Designing a minibinder for an Actinomyces Lrp/AsnC family transcriptional regulator

Target sequence: MATREHAPDPDPIDTRIVRTMMADGRATLSVLAAATGLSVSAVQARLQRLEKRGVITGYRATVDWEAIDLPVSAFVAVILQDYSHQEQLPELLRNVDGVVSCYSIAGAPSYLLRVRTASLSALEDLINTIHRVAPVSTETTMVLRAYFEDEPPVAGD

Starting binder: SEEQKKMQADDGAYFLRDVAYDDDVDPSDVPEDYLKEFAQVVGDPLAKEVYDAYKRYKETGSEEDAEAFKEAIRRWLDEYDRSQ

In silico complex, binder last:
Amino acid sequence: MATREHAPDPDPIDTRIVRTMMADGRATLSVLAAATGLSVSAVQARLQRLEKRGVITGYRATVDWEAIDLPVSAFVAVILQDYSHQEQLPELLRNVDGVVSCYSIAGAPSYLLRVRTASLSALEDLINTIHRVAPVSTETTMVLRAYFEDEPPVAGD
Amino acid sequence: SEEQKKMQADDGAYFLRDVAYDDDVDPSDVPEDYLKEFAQVVGDPLAKEVYDAYKRYKETGSEEDAEAFKEAIRRWLDEYDRSQ
Repeated sequence: MATREHAPDPDPIDTRIVRTMMADGRATLSVLAAATGLSVSAVQARLQRLEKRGVITGYRATVDWEAIDLPVSAFVAVILQDYSHQEQLPELLRNVDGVVSCYSIAGAPSYLLRVRTASLSALEDLINTIHRVAPVSTETTMVLRAYFEDEPPVAGD
Repeated sequence: SEEQKKMQADDGAYFLRDVAYDDDVDPSDVPEDYLKEFAQVVGDPLAKEVYDAYKRYKETGSEEDAEAFKEAIRRWLDEYDRSQ
């Protein structure tokens, strides 16, 4: 279920599975069984349901961006010049090569983008592309170093 | 063991309740290996009926057999709930 009318109490076993998978997306069913006290078949059933319901939305590698030739990282704040494109803009931005995240935010900017490019000139080209798809202004903040990203929250048991 | 049996039954009561009562849950998505293990470990006749009804449903795909499977789960859950 992608949408719920109300939030039931989280099941402790489901929570443990999700947190284990967040920490290691290659965790085996045997590791999950040991972590939960369930059989392998039971953790497999739980995991499949979590995936079907969209609690676990996917799996992907985390990468060293410099090692794959995308060392330039920035945030691009997007300010709409008019609202005629507001509904369409996230999908247009999805098609811009180098835009890896798009957030609707509260504040003067309407969106915040995370971008990754091969060079500063590629970043300039990306910003120019954003300006071509919609009447916007942008403010770019360069990332100098990422110390950590998207780590699972520290859980209190 | 009795501890293993209790654990399987408690998990079954959690996992299968949505199958029986939540219309958004597709009963065909229930893994066969899970239900086979549930029936074997829990071992009572109602638990075995759940697996048997599942097998009929997977064979036929019919809406009638899907409902029979859900009813088998409800009968098992009623007994489980009474024992708690």

Nothing here is measured in a lab: every structure and every outcome is a computational prediction.

Trial 1. Problem: What does S28T+Y34F do to the starting binder, our first template? Solution: Predicted binding is weaker. In the template, loop residue S28 has no lasting target contact, while Y34 on helix 2 rests against the target's A42 and A45. The variant gains a methyl and loses a hydroxyl, but has no reliable pose to show which matters.

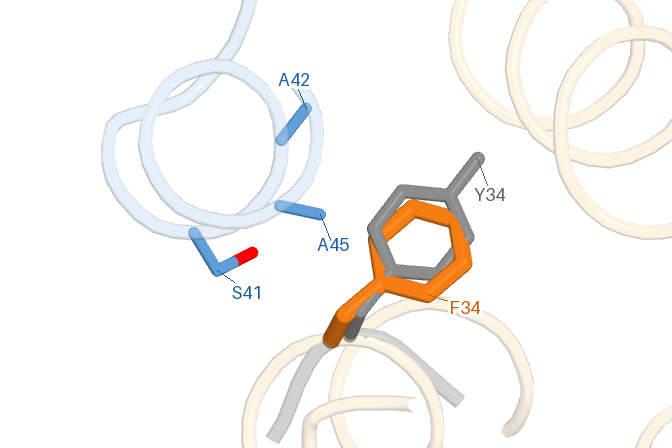
Y34F beside target S41, A42 and A45, with the old side chain gray, the new one orange and target residues blue. Throughout, dashed lines are the polar contacts of just the one model drawn; the description keeps to bonds found in a majority of the models.

Trial 2. Problem: How does S28T+P31L+Y54F fare? Solution: It is predicted to diminish binding. Only P31, on helix 2, has a steady contact in the template, with target A45. Leucine is larger and frees the backbone from proline's ring, but the variant's placement is too uncertain to blame any one substitution.

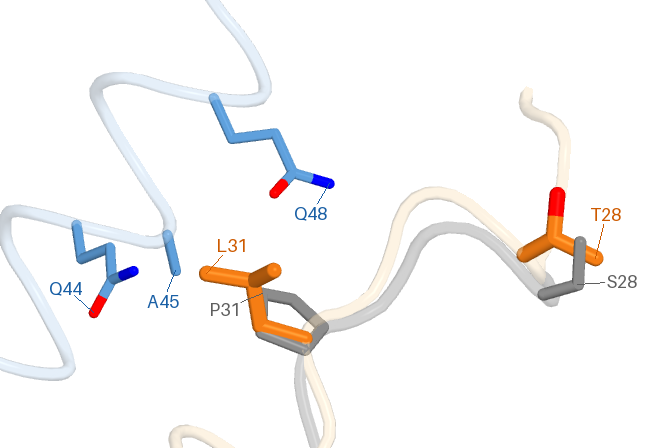
P31L and S28T with target Q44, A45 and Q48.

Trial 3. Problem: What about M7R+F15L+W76Y? Solution: The trio is expected to reduce affinity. On helix 1, M7 lies against target G37, and F15 covers target A45 and R49, with a backbone hydrogen bond to the latter. W76 makes no steady contact. No dependable pose emerges, though arginine may be unwelcome near an already arginine-rich surface.

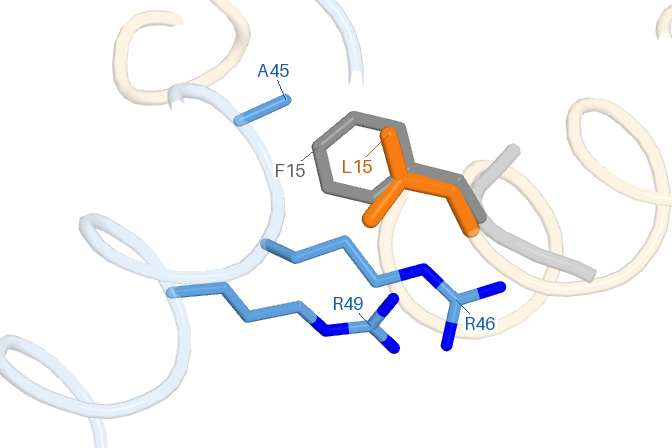
F15L with target A45, R46 and R49.

Trial 4. Problem: What happens with M7R+Y34F? Solution: Predicted binding weakens. The substitutions alter the residues touching target G37 and the A42/A45 patch, and the docking becomes uncertain. Both have appeared in earlier losing combinations, but neither has been tested alone.

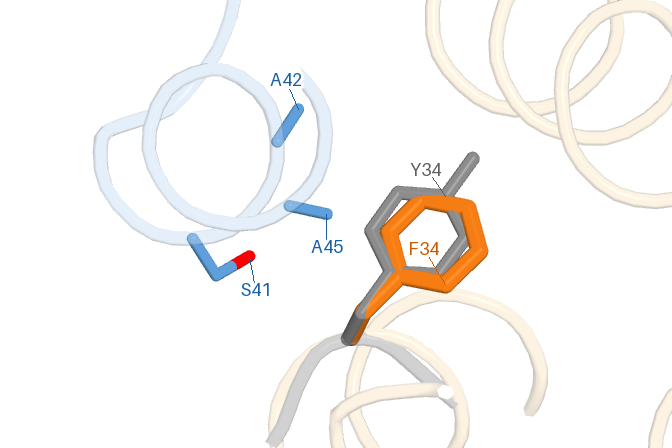
Y34F overlaid on the template's pose, near target S41, A42 and A45.

Trial 5. Problem: What is the effect of D24E+D29L? Solution: Affinity is expected to drop. The loop's D24 has no steady partner, but D29 on helix 2 forms a salt bridge with target K52, which leucine cannot make. That loss may contribute, although there is no trustworthy pose to check.

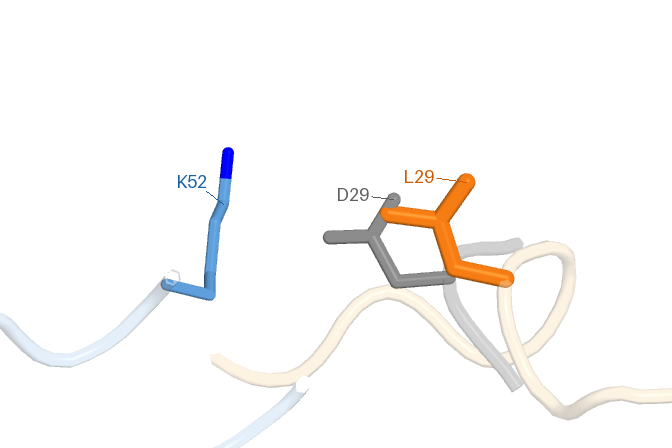
D29L next to target K52.

Trial 6. Problem: How does helix 1 respond to D11N+D18N? Solution: Predicted binding is much weaker. The binder's D11 touches target L38 and forms a salt bridge with R46, while its D18 pairs with target R49 and R53. Asparagine keeps roughly the same shape without the charge. The variant cannot be placed reliably, and the likely inference is that negative charge matters at one or both positions.

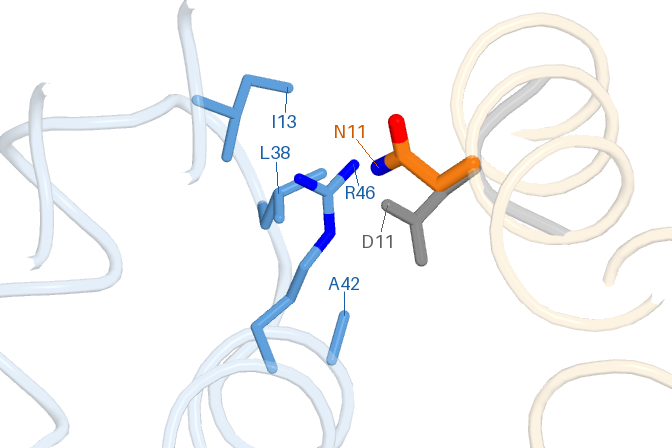
D11N superimposed on the template's pose, with target I13, L38, A42 and R46.

Trial 7. Problem: Where does F15L+E37A lead? Solution: It is predicted to diminish binding sharply, leaving no clear pose. Leucine replaces the ring over target A45 and R49. On helix 2, alanine removes the carboxylate that hydrogen-bonds to target S39 and S41. Losing those bonds is a plausible cause, but F15L could share the blame.

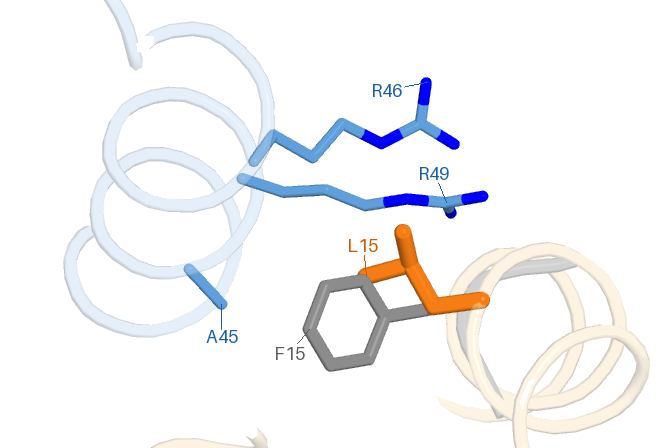
F15L alongside target A45, R46 and R49.

Trial 8. Problem: What comes of Y14F+V19L+E37D? Solution: The set is expected to reduce affinity. The binder's Y14 leans on target D11 and R46 and hydrogen-bonds to target D14, a bond phenylalanine's side chain cannot offer. E37D shortens the reach toward the target serines, and V19L enlarges a residue that only grazes target R49. With the pose unresolved, the two polar changes remain only suspects.

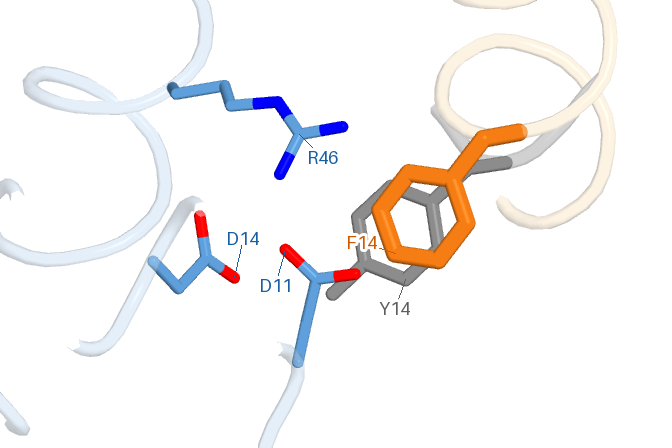
Y14F with target D11, D14 and R46.

Trial 9. Problem: How does F15M+Y34F compare with the template? Solution: Predicted binding is stronger, and this becomes the template. M15 keeps the contacts with target A45 and R49, including the backbone hydrogen bond, and also reaches R46. Flexible methionine may fit along the arginines' hydrocarbon stems better than a rigid ring. F34 still covers target A42 and A45. Y34F also appeared in trials 1 and 4, so its effect cannot be read apart from its partners.

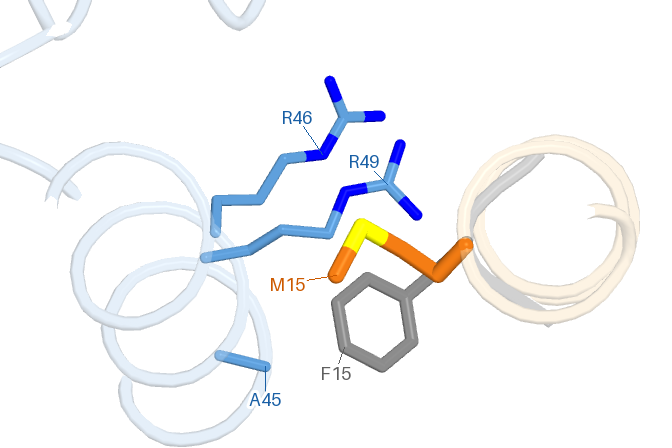
F15M among target A45, R46 and R49.

Trial 10. Problem: What does D11S+M15F+E37K do? Solution: Expected affinity falls steeply, and the binder has no convincing placement. Serine gives up the salt bridge to target R46, position 15 reverts to a ring, and lysine reverses the charge facing target S39 and S41. The result fits trials 6 and 7, which also removed these acids, without isolating either.

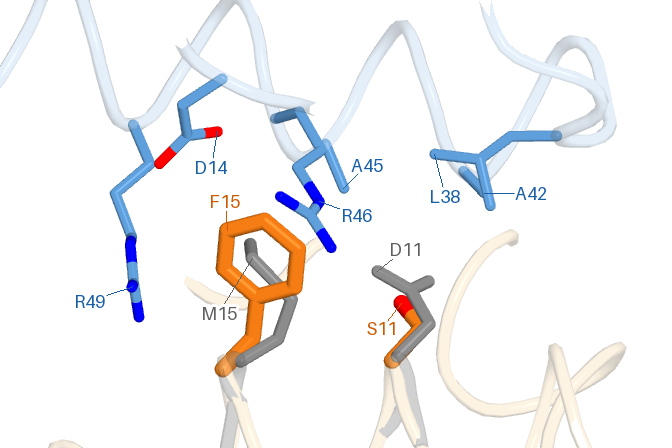
M15F and D11S overlaid on the template's pose, with target D14, L38, A42, A45, R46 and R49.

Trial 11. Problem: What follows from V25L+P31L? Solution: The pair is predicted to boost binding, and both join the template. In the loop, V25 only brushes target R53, whereas L25 brushes R49 too. L31 keeps proline's contact with target A45 and adds Q44. The longer nonpolar side chains may cover more surface, though P31L was also part of a losing set in trial 2.

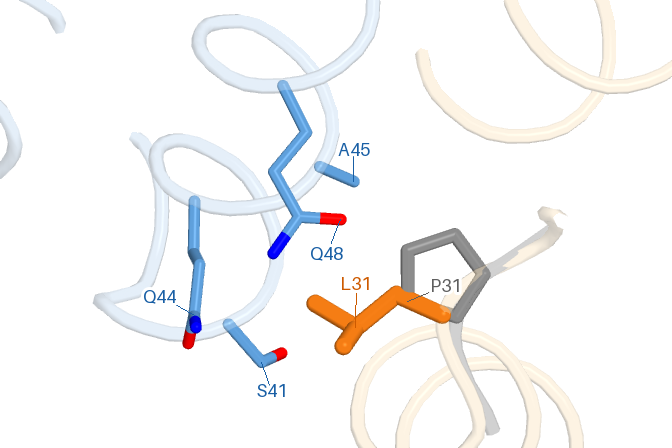
P31L with target S41, Q44, A45 and Q48.

Trial 12. Problem: What is the outcome of S1G+S28T+D33N? Solution: It is expected to enhance affinity, so all three carry forward. Unlike serine, T28 hydrogen-bonds to target Q48 and nestles against it, as suits a side chain with both a hydroxyl and a methyl. G1 stays disengaged, and N33, like D33, only skims target S41.

Other contacts shift too. The binder's V19 and D22 settle against target R49, and D22 gains a salt bridge to it. Meanwhile, M15 loses its backbone bond to R49, D29 its bridge to K52, and L31 its packing with Q44. The gain may reflect this whole rearrangement, especially as S28T brought no predicted improvement in the combinations of trials 1 and 2.

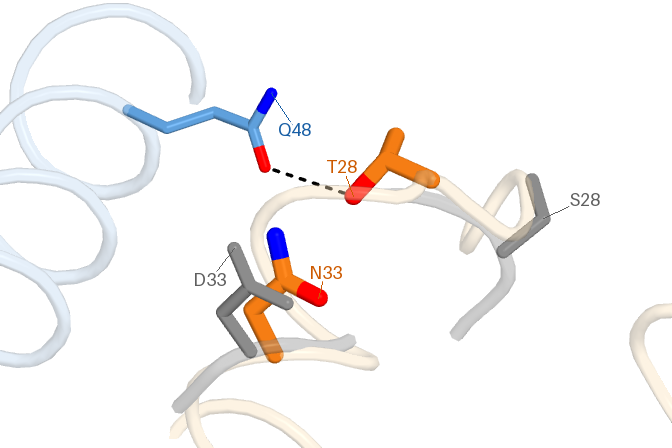
S28T and D33N, with the old binder laid onto the new pose and target Q48 shown.

Trial 13. Problem: How does D24E+F34L perform? Solution: Predicted binding is far weaker. In the current template, D24 makes a backbone hydrogen bond with target K52, but E24 hardly reaches that lysine. L34 still touches target A42 and A45, though perhaps less snugly than a flat ring. The binder's M7 and Y14 gain contacts with target G37 and R49, respectively, while V19 and D22 lose their hold on R49. A displaced loop could explain the drop, but either substitution might cause it.

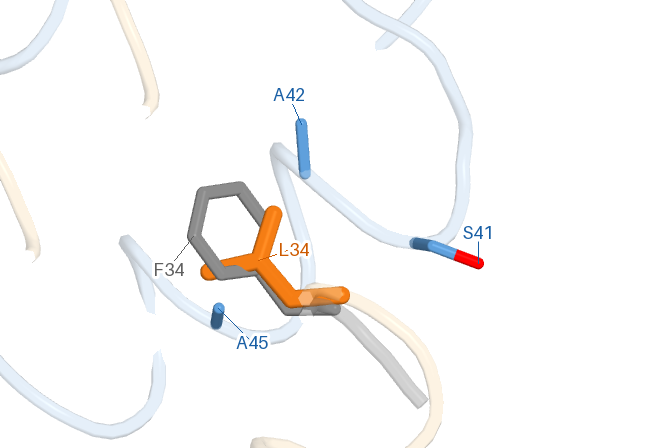
F34L near target S41, A42 and A45.

Trial 14. Problem: What about D22Y+L31N+E37Y? Solution: It is expected to reduce affinity greatly. The loop's D22 forms salt bridges with target R49 and K52, and E37 bonds to target S39 and S41. Tyrosine replaces both acids with bulky neutral rings, while L31N makes a residue at the fringe of target Q48 polar. No credible pose remains, and the lost carboxylates are the likelier cause.

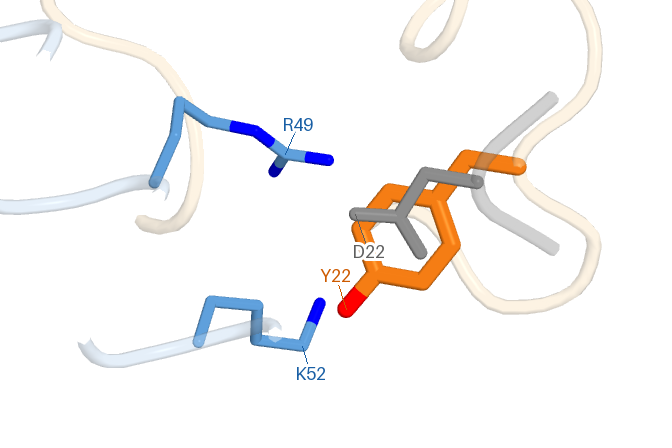
D22Y superimposed on the template's pose, beside target R49 and K52.

Trial 15. Problem: What happens when helix 1 carries M15D+V19D? Solution: Predicted binding is much weaker, with no well-defined pose. M15 lies across target A45, R46 and R49, and V19 against R49. Acids might seem natural partners for arginine, but these positions appear to need nonpolar packing. Short, charged aspartates supply little of it and may also destabilize the helix.

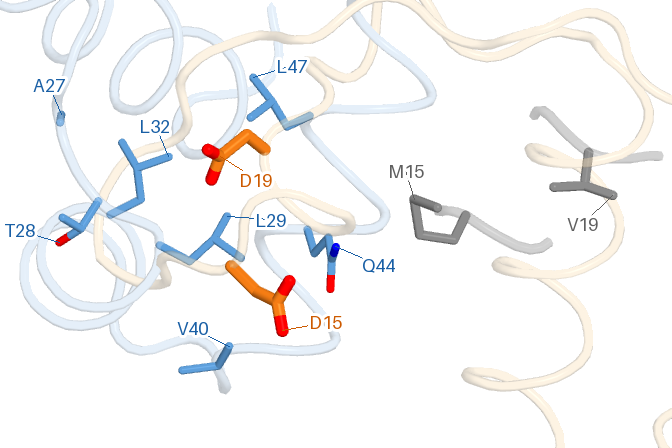
M15D and V19D overlaid on the template's pose, with target A27, T28, L29, L32, V40, Q44 and L47.

Trial 16. Problem: What does V19L+Y54F do? Solution: It is predicted to boost binding, and both substitutions are kept. L19 rests on target R49 just as valine did, and position 54 on helix 3 has no steady target contact before or after. The contacts do not explain the gain, though leucine generally suits helices better than valine. Both substitutions appeared in losing sets earlier, so context may matter.

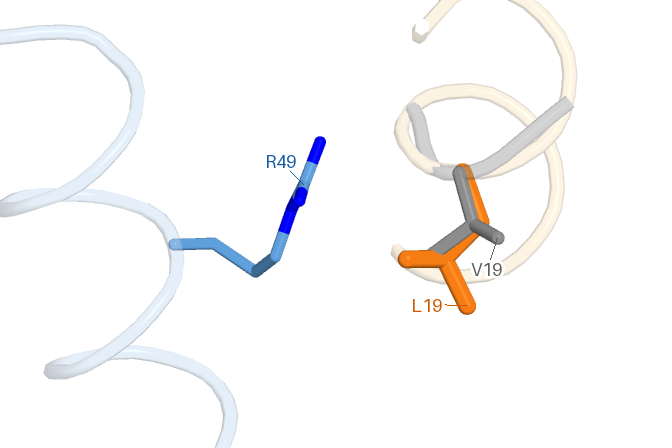
V19L beside target R49.

The best design combines S1G+F15M+V19L+V25L+S28T+P31L+D33N+Y34F+Y54F. Its modelled interface is confident, and its predicted binding is far stronger than the starting binder's.

Final binder: GEEQKKMQADDGAYMLRDLAYDDDLDPTDVLENFLKEFAQVVGDPLAKEVYDAFKRYKETGSEEDAEAFKEAIRRWLDEYDRSQ

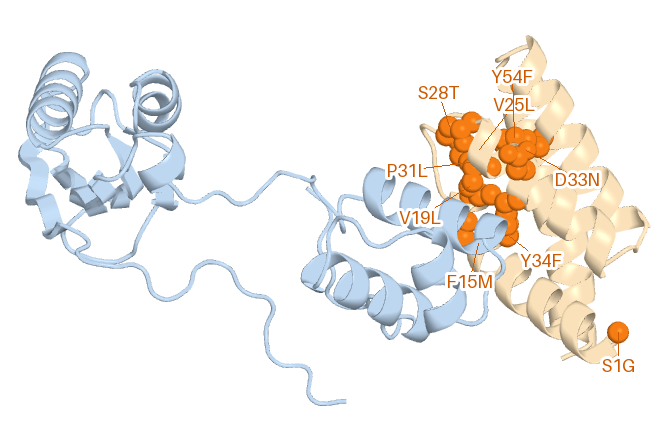
The final complex, with the target pale blue, the binder pale orange and side chains that differ from the start as orange spheres.

So what does this target want? The predictions favor acids facing its basic residues: binder D11 for target R46, D18 for R49 and R53, and D22 for R49 and K52. Hydrogen bonds surround these, from binder Y14 to target D14, T28 to Q48, E37 to S39, and the backbone at D24 to K52.

They also favor nonpolar packing: binder M15 across target A45, R46 and R49, L19 on R49, and F34 over A42 and A45. The binder's M7 adds contact with target G37, and its V30 with Q44, A45 and Q48.

The predictions argue against removing the acids at binder positions 11, 18, 22 and 37, adding charge at 15 and 19, or pairing a longer residue at 24 with a smaller one at 34. Since every trial changes several residues, these preferences are inferences from combinations.